The target is the Holliday junction branch migration complex subunit RuvA from Chlamydia trachomatis serovar L2.

Target sequence: MYEYIKGTLTHIDGSYVVIESFGIGYAIMLSERFLVDLRAFMHQEVLIYVHSVIRETEHVLYGFSSRAERECFRLLISFSGIGPKTGLSILNMFPLQELCSIARLENVKAIASVPGIGKKTAEKLMVDLKQKLPTLMPLYLEEPVVPSSTANSSFKEGIGALMNLGFSRLAADRMMTEAVKELSEEASVAELLPIALRKS

Starting nanobody, numbered sequentially along the chain: QVQLQESGGGLVQPGGSLRLSCAASGFSIRYYELYWVRQAPEKGLEWVSTISPSGSKTYYKDSVKGRFTVSRDNAKNTLYLQMNSLKPEDAAQYYCATFPRFRPGVGYRGQGTQVTVSS

Here is the predicted structure of the unmutated complex.
Amino acid sequence: MYEYIKGTLTHIDGSYVVIESFGIGYAIMLSERFLVDLRAFMHQEVLIYVHSVIRETEHVLYGFSSRAERECFRLLISFSGIGPKTGLSILNMFPLQELCSIARLENVKAIASVPGIGKKTAEKLMVDLKQKLPTLMPLYLEEPVVPSSTANSSFKEGIGALMNLGFSRLAADRMMTEAVKELSEEASVAELLPIALRKS
Amino acid sequence: QVQLQESGGGLVQPGGSLRLSCAASGFSIRYYELYWVRQAPEKGLEWVSTISPSGSKTYYKDSVKGRFTVSRDNAKNTLYLQMNSLKPEDAAQYYCATFPRFRPGVGYRGQGTQVTVSS
């Protein structure tokens, strides 16, 4: 069982990277977000936390930027009906902090939006996430997590999304202000935008 | 490449009907809330309708309730808007839209389809 692989980033593909360590090239499956982040470190030394899936005919490594993200992945795939590919898709769509907000607010629609997850599975998974994810996070809080959605960040991102659709800045600002008032300042941009659109 | 393509617009008389379609490519719509928005000449964008990923929940602007019906066919990767009892105030460019959850700050819409209501 590998905890992490530390080595030289020698290859990036559309779904995996190769980390060379002591003359061995390890192929590690990553989320699209993590693959994009690693492009800046081509031919440099990196450390990737791994989860191994071992089958009779294959050995697949899944890679994560932090222990917290890997443990979240392990929680996700422990649920019946969620395999490693689907678990990786969830983490590709939601940064760990956003997933915590989704679980806290019981945003089943966000989970159901992930490829491979239906409404029934999302509802069942939400029960486990709400219960288990908060207890998991304190154990790994020393790992740096760069939140993509703080209250100010979600507000600004929402304004940008509405302007990208063609709303004026003034209208987008009003719509987002009303959405935050209806939900909360802690709501994700994904939760705010559907509500904000209705305020147009 | 993510693409939305609206069609089915045209010229109708007041009280007439049109059915708009939005064909998606480059992604599966089954995982996303979809929206209809419209823009009349010299006016801002206006929300018209929302449909949940499964299609089980629909929402409408008050001025179109009872006249418009949003639906989706996830197997065909297509969104629909049935517009009945059309009024001159419904004349606009109609767009389907979505917000990718993993791309904050990006709203996505198609090129739109024109609906004209005149006698």

Every structure here, and every gain, loss or tie, is a computational estimate rather than a measurement.

Is binding lost when the binder takes the swaps Tyr35 to Phe in CDR1 and Gly107 to Lys in CDR3? The starting design cannot be placed reliably on the target, so the old contacts are unknown. Yes, predicted binding declines. The mutant's placement is also uncertain, leaving the loss unexplained.

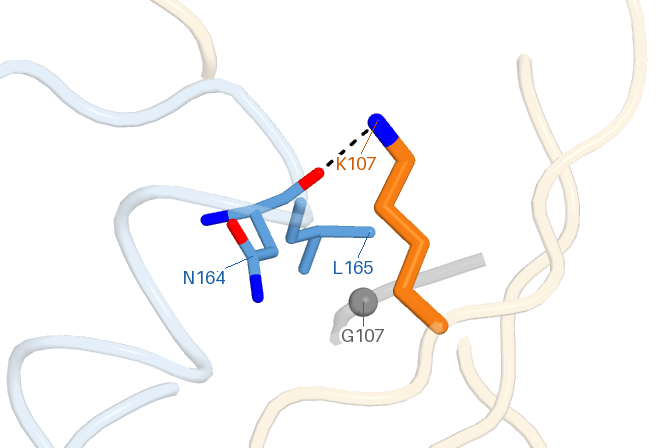
Gly107 to Lys near target Asn164 and Leu165, with the old binder overlaid on the new pose, the old residue gray, the new orange and the target's blue. Throughout, dashed lines are the polar contacts of just the one model drawn; the text counts only contacts that most of the models share.

Do Tyr31 to Thr and Glu33 to Ser in CDR1, with Gly105 to His in CDR3, make the association less stable? No, computed stability is about the same. No dependable pose emerges, and the starting design stays.

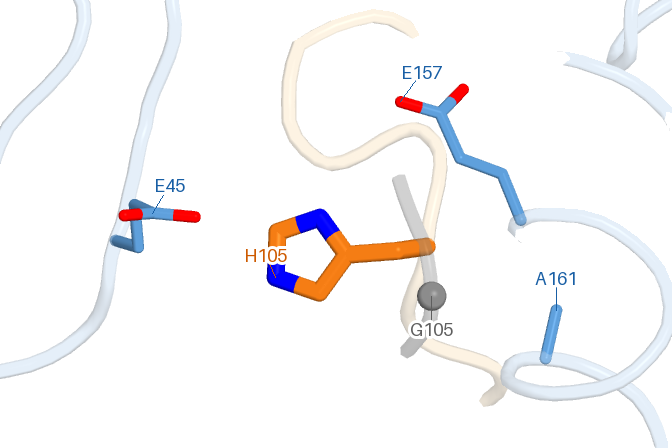
Gly105 to His near target Glu45, Glu157 and Ala161.

Where do the CDR3 swaps Arg101 to Lys and Gly107 to Ile belong: stronger binder, weaker binder or no change? Weaker binder, by prediction. The pair keeps a positive charge and adds bulk, but there are no trustworthy contacts to explain the decline.

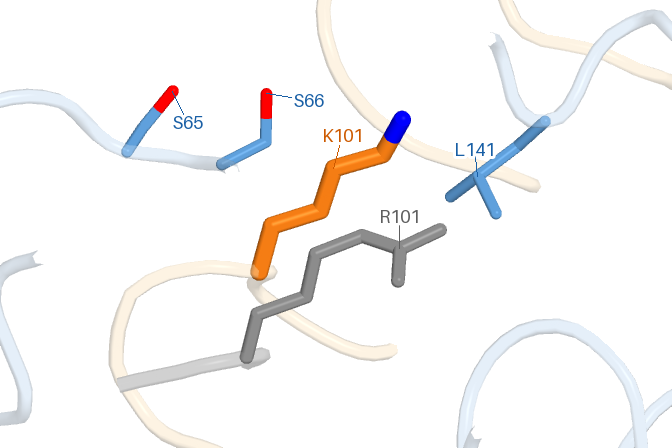
Arg101 to Lys near target Ser65, Ser66 and Leu141.

Does the starting design gain or lose affinity with Tyr31 to Thr, Tyr59 to Gln, Phe99 to Val and Gly105 to Leu? Neither; modelled affinity is conserved. Each CDR gives up an aromatic ring, and the pose remains unresolved.

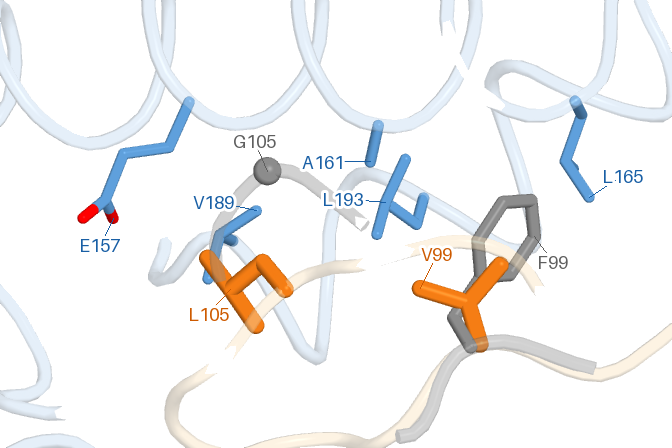
Phe99 to Val and Gly105 to Leu near target Glu157, Ala161, Leu165 and Leu193.

Do Arg30 to Ser and Tyr32 to Asn in CDR1, with Phe99 to Leu and Gly107 to Ile in CDR3, make the binder stick better? No, predicted binding stays roughly where it was, still without a credible pose.

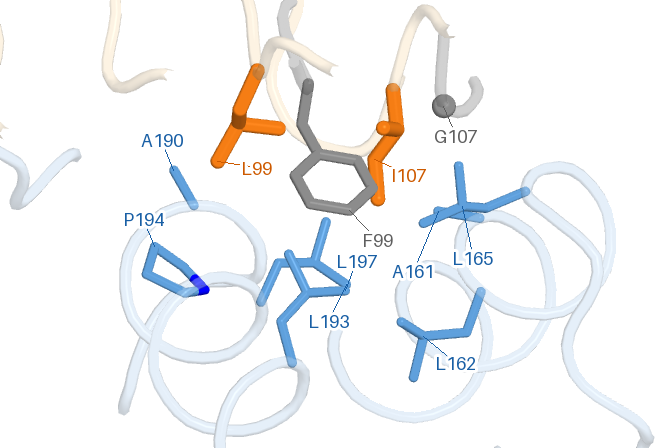
Phe99 to Leu and Gly107 to Ile near target Leu165, Leu193 and Leu197.

What do Arg101 to Glu and Gly107 to Asp do to the interaction? They are predicted to loosen it. A more acidic CDR3 may suit the target poorly, though the pose is too uncertain to tell. The starting design remains the best design so far.

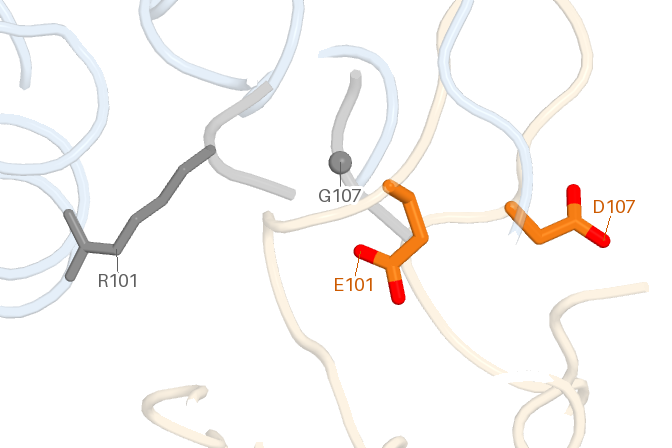
Arg101 to Glu and Gly107 to Asp, with no target residue close enough to draw.

Is binding lost with Tyr32 to His and Gly105 to Ser, at positions with no known partners? No, the model shows a gain, and this mutant becomes the best design so far. A pose now emerges, with Ser105 against target Glu157 and His32 making no consistent contact. Serine may steady CDR3 by being less flexible than glycine, but neither swap is tested alone.

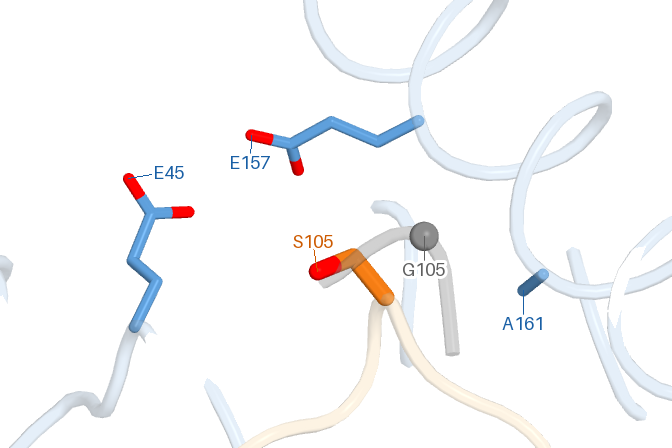
Gly105 to Ser near target Glu45, Glu157 and Ala161.

Do the CDR3 swaps Arg101 to Leu, Phe102 to Tyr and Gly107 to Ala make the association less stable? Arg101 only grazes the target. Phe102 rests against target Phe34, Asp37, Leu38 and Phe41 and pairs backbones with target Leu47, while the Gly107 backbone hydrogen-bonds to target Asn164.

No, the computed association becomes more stable, and all three swaps carry forward. In a shifted pose, the Leu101 and Tyr102 backbones hydrogen-bond to target Asp37. Tyr102 keeps the hydrophobic neighbours, adds target Val46 and bonds to the backbone of target Leu47, while Ala107 meets target Asn164 and Leu165. Elsewhere, binder His32 bonds to target Asp37. A closer fit to these helices probably helps, though no single swap can take the credit.

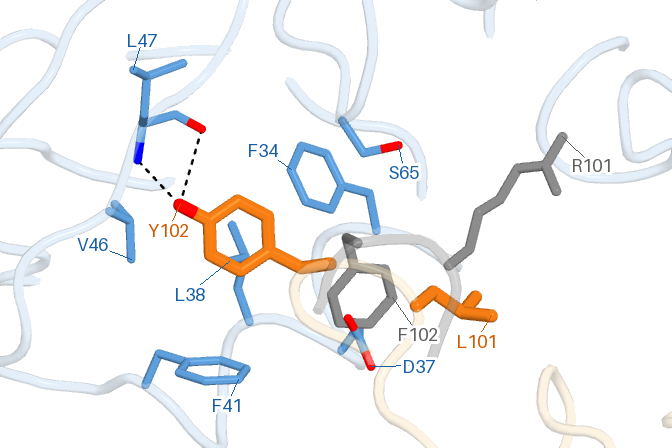
Phe102 to Tyr and Arg101 to Leu near target Phe34, Asp37, Phe41 and Leu47.

Do Ser28 to Thr in CDR1, with Phe99 to Trp and Val106 to Lys in CDR3, give a stronger binder, a weaker binder or no change? Ser28 touches target Val36, Val106 touches target Phe41, and Phe99 covers target Ala161, Leu165, Leu193 and Leu197.

No change is predicted, so the mutant is set aside. Trp99 trades target Leu197 for Leu162, Lys106 lies along target Ala40 and Phe41, and Thr28 has no regular partner. Binder Arg30 gains a salt bridge to target Glu98 while His32 loses its hydrogen bond, so gains and losses may cancel.

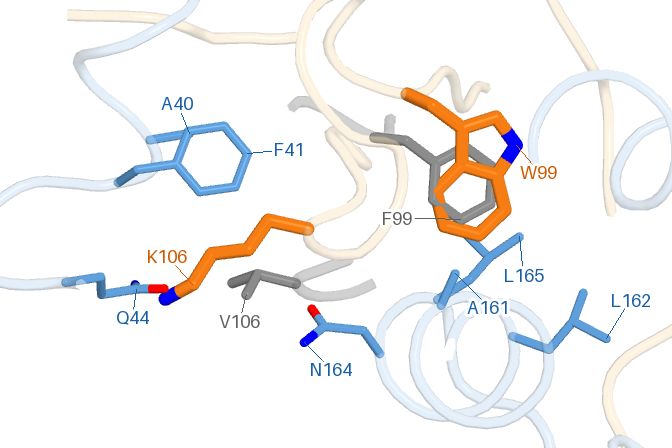
Phe99 to Trp and Val106 to Lys near target Ala40, Phe41, Leu162 and Leu165.

Is affinity gained or lost when Tyr31 to Arg accompanies Ser28 to Thr, Phe99 to Trp and Val106 to Lys? In the best design so far, Tyr31 lies against target Glu32 and Arg33 and hydrogen-bonds to the glutamate.

Neither; expected affinity is conserved, and the mutant is not kept. The pose moves, Arg31 forms a salt bridge with target Glu32, and Trp99 bonds to the backbone of target Ala161. Binder His32 and Leu101 lose their bonds to target Asp37, perhaps offsetting those gains.

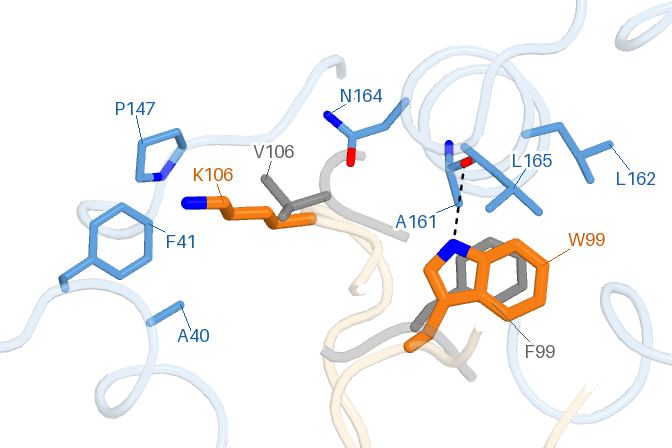
Phe99 to Trp and Val106 to Lys near target Phe41, Pro147, Ala161 and Leu165.

Does the binder stick better when Pro100 to Ser joins Ser28 to Thr, Phe99 to Trp and Val106 to Lys? Pro100, in CDR3, sits against target Phe41.

Yes, predicted binding improves, and all four swaps enter the best design so far. Ser100 still meets target Phe41, which Lys106 only brushes, and the Thr28 backbone bonds to target Asp37. Trp99 bonds to the backbone of target Ala161 and spreads over target Leu162, Leu165, Leu193 and Leu197, although His32 and Tyr102 lose hydrogen bonds. Since the other three swaps are neutral together, Ser100 makes the difference in this setting. Removing the rigid proline may let the neighbouring tryptophan settle.

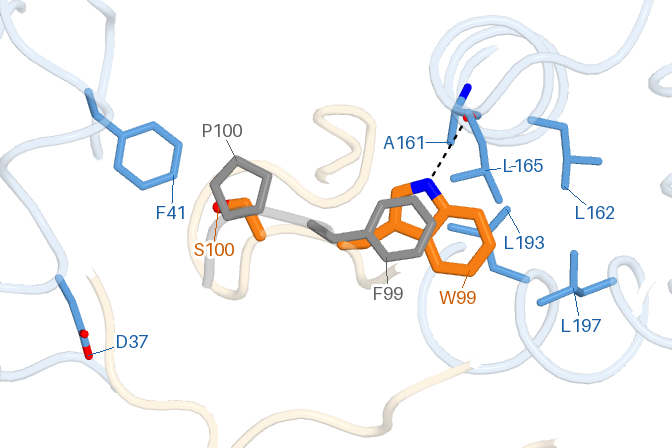
Phe99 to Trp and Pro100 to Ser near target Phe41, Ala161, Leu193 and Leu197.

What do Trp99 to Leu, Tyr102 to Phe and Ser105 to Gly do to the interaction? Trp99 covers the target's leucine patch, Ser105 touches target Ala161, and Tyr102 contacts target Phe34, Asp37, Leu38, Phe41 and Ser65.

They loosen it greatly in the model, and the mutant is dropped. It can no longer be placed reliably. Leucine lacks tryptophan's broad ring and side-chain hydrogen-bond donor, a plausible cause, but the two lost hydroxyls may also matter.

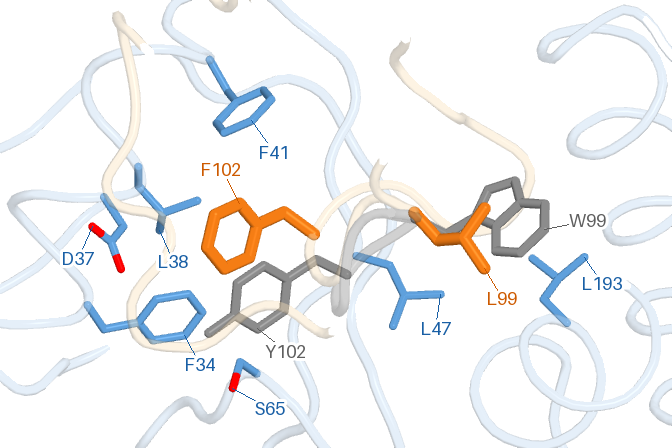
Tyr102 to Phe and Trp99 to Leu near target Phe34, Leu38, Phe41 and Leu193.

Is binding lost with Tyr102 to Ile and Pro104 to Trp? Tyr102 occupies the patch around target Leu38, while Pro104, also in CDR3, touches target Val189.

Yes, predicted binding declines slightly, and neither swap is kept. Ile102 meets target Arg33, Phe34 and Asp37 but no longer reaches Leu38, Phe41 or Ser65. Trp104 adds target Glu157, Ala190 and Leu193, which may partly compensate for the missing tyrosine ring.

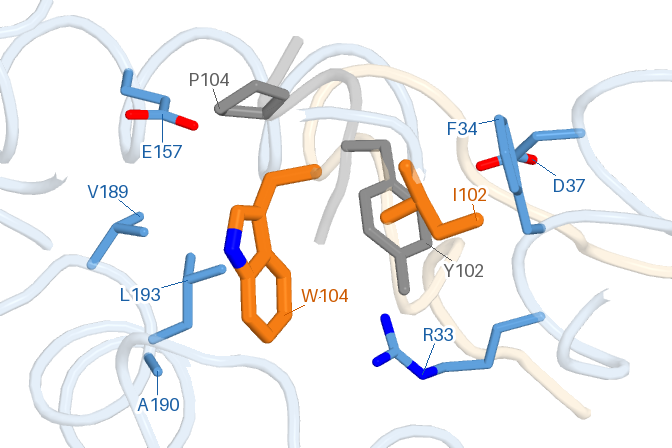
Tyr102 to Ile and Pro104 to Trp near target Phe34, Asp37, Val189 and Leu193.

Do Thr28 to Asn, Tyr102 to His, Arg103 to His and Lys106 to Leu make the association less stable? The Thr28 backbone bonds to target Asp37, Tyr102 and Arg103 both lean on target Phe41, and Arg103 bonds to target Gln44. Lys106 makes only glancing contact.

Yes, the modelled association becomes less stable, and the mutant is discarded. The binder shifts, taking both histidines to the region around target Glu142, while Asn28 and Leu106 touch little or nothing. The smaller histidines may be unable to hold CDR3 at its former site, though the swaps cannot be separated.

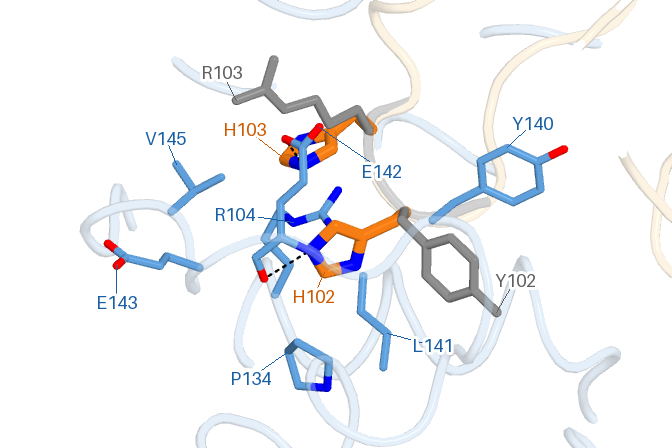
Tyr102 to His and Arg103 to His near target Arg104, Tyr140, Leu141 and Glu142.

Which bin fits Thr28 to Ser, Trp99 to Leu and Ser105 to Gly: stronger binder, weaker binder or no change? Thr28 engages target Asp37, while Trp99 and Ser105 share target Ala161.

A far weaker binder is predicted, and it is not kept. The pose becomes uncertain even with Tyr102 in place, which points suspicion toward the swaps at binder positions 99 and 105.

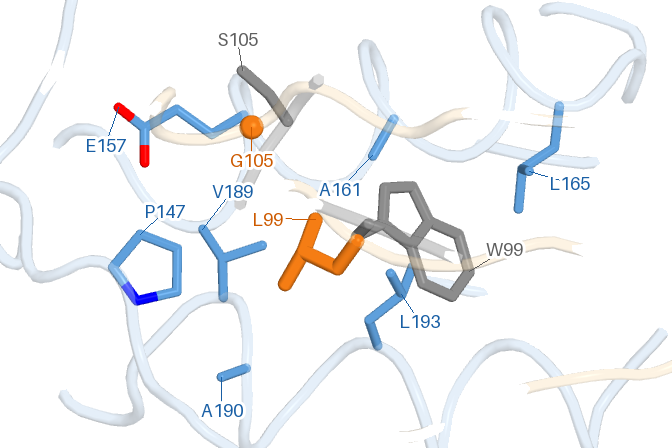
Trp99 to Leu and Ser105 to Gly near target Glu157, Ala161, Leu165 and Leu193.

Does the CDR1 mutant with Thr28 to His, Tyr31 to Gln, Glu33 to Ile and Tyr35 to Leu gain or lose affinity? Thr28 meets target Asp37, and Tyr31 bonds to target Arg33 and touches target Pro95. Glu33 skims target Pro194, and Tyr35 rests on target Leu197.

It loses a great deal of computed affinity and is rejected. No reliable pose survives. The two tyrosines may provide support that CDR3 cannot replace, but the other swaps could share the blame.

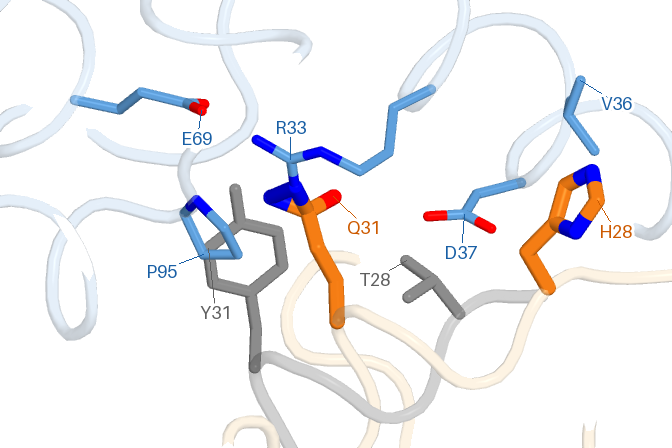
Tyr31 to Gln and Thr28 to His near target Arg33, Val36, Asp37 and Pro95.

Do Thr28 to Ser, Arg30 to Ser and Trp99 to Leu make the binder stick better? Thr28 bonds to target Asp37, Arg30 lightly brushes target Pro95 and Glu98, and Trp99 spans the leucine patch.

No, predicted binding is far worse, and the swaps are left behind. In a shifted pose, Leu99 reaches only target Leu193, Ser28 grazes target Val36, and Ser30 has no lasting partner. Ser105 is intact this time, so the lost tryptophan is the likeliest cause, although that swap is never made alone.

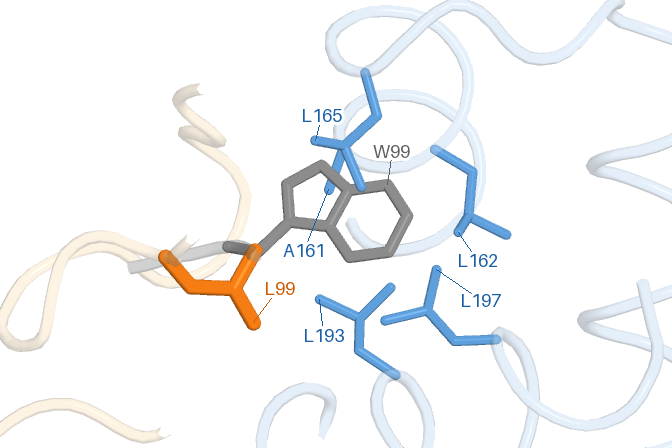
Trp99 to Leu near target Ala161, Leu162, Leu165, Leu193 and Leu197.

What do Arg30 to Val and Tyr108 to Met do to the interaction? Both residues sit at the fringe, Arg30 near target Pro95 and Glu98, and Tyr108 of CDR3 near target Phe41 and Leu165.

They are expected to loosen it slightly, so neither is kept. Val30 makes no consistent contact, and Met108 just reaches target Asp37. The cost may be indirect, since Trp99 loses its bond to target Ala161 and its contact with target Leu197.

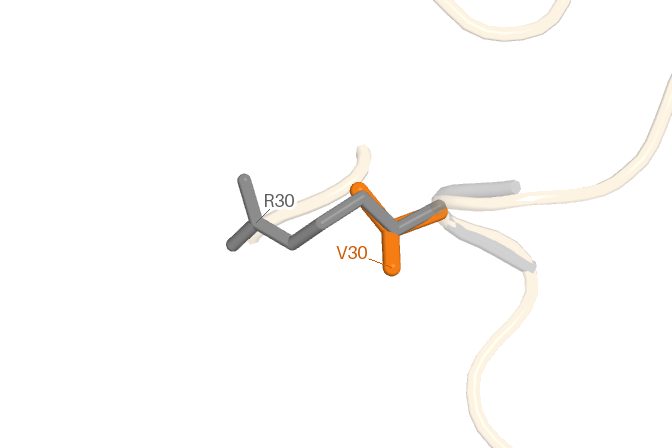
Arg30 to Val, with no target residue close enough to draw.

The best design overall carries Ser28 to Thr, Tyr32 to His, Phe99 to Trp, Pro100 to Ser, Arg101 to Leu, Phe102 to Tyr, Gly105 to Ser, Val106 to Lys and Gly107 to Ala. It is predicted to bind far better than the start, with moderate confidence in its interface.

Its sequence: QVQLQESGGGLVQPGGSLRLSCAASGFTIRYHELYWVRQAPEKGLEWVSTISPSGSKTYYKDSVKGRFTVSRDNAKNTLYLQMNSLKPEDAAQYYCATWSLYRPSKAYRGQGTQVTVSS

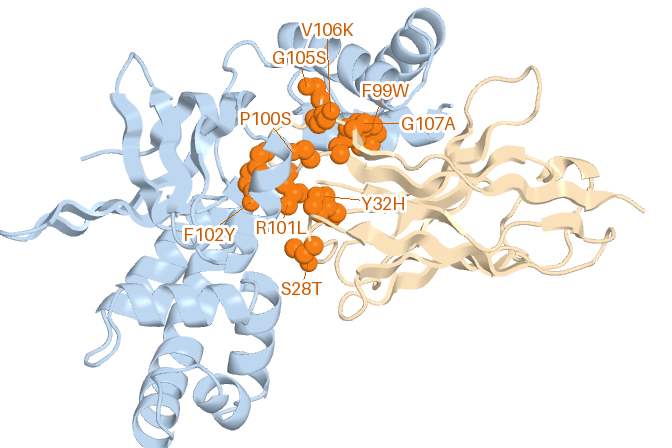
The final complex, with the target pale blue, the binder pale orange and side chains that differ from the start as orange spheres.

The predictions favor a binder whose CDR3 bridges two hydrophobic patches on the target's helices. For the patch of target Leu162, Leu165, Leu193 and Leu197, they favor tryptophan at binder position 99, with serine rather than proline at 100. For target Phe34, Leu38 and Phe41, they favor an aromatic ring such as tyrosine at 102, with Arg103 alongside reaching target Gln44. Small side chains, serine at 105 and alanine at 107, appear to suit the surface around target Ala161 and Asn164.

Around this core, binder Tyr31 meets target Arg33, Tyr35 and framework Trp47 meet target Leu197, and framework Leu45 and Arg109 meet target Leu165. Although the evidence comes from combined swaps, the predictions argue most strongly against shrinking Trp99 to leucine or replacing both CDR1 tyrosines, and more mildly against isoleucine or histidine at binder position 102.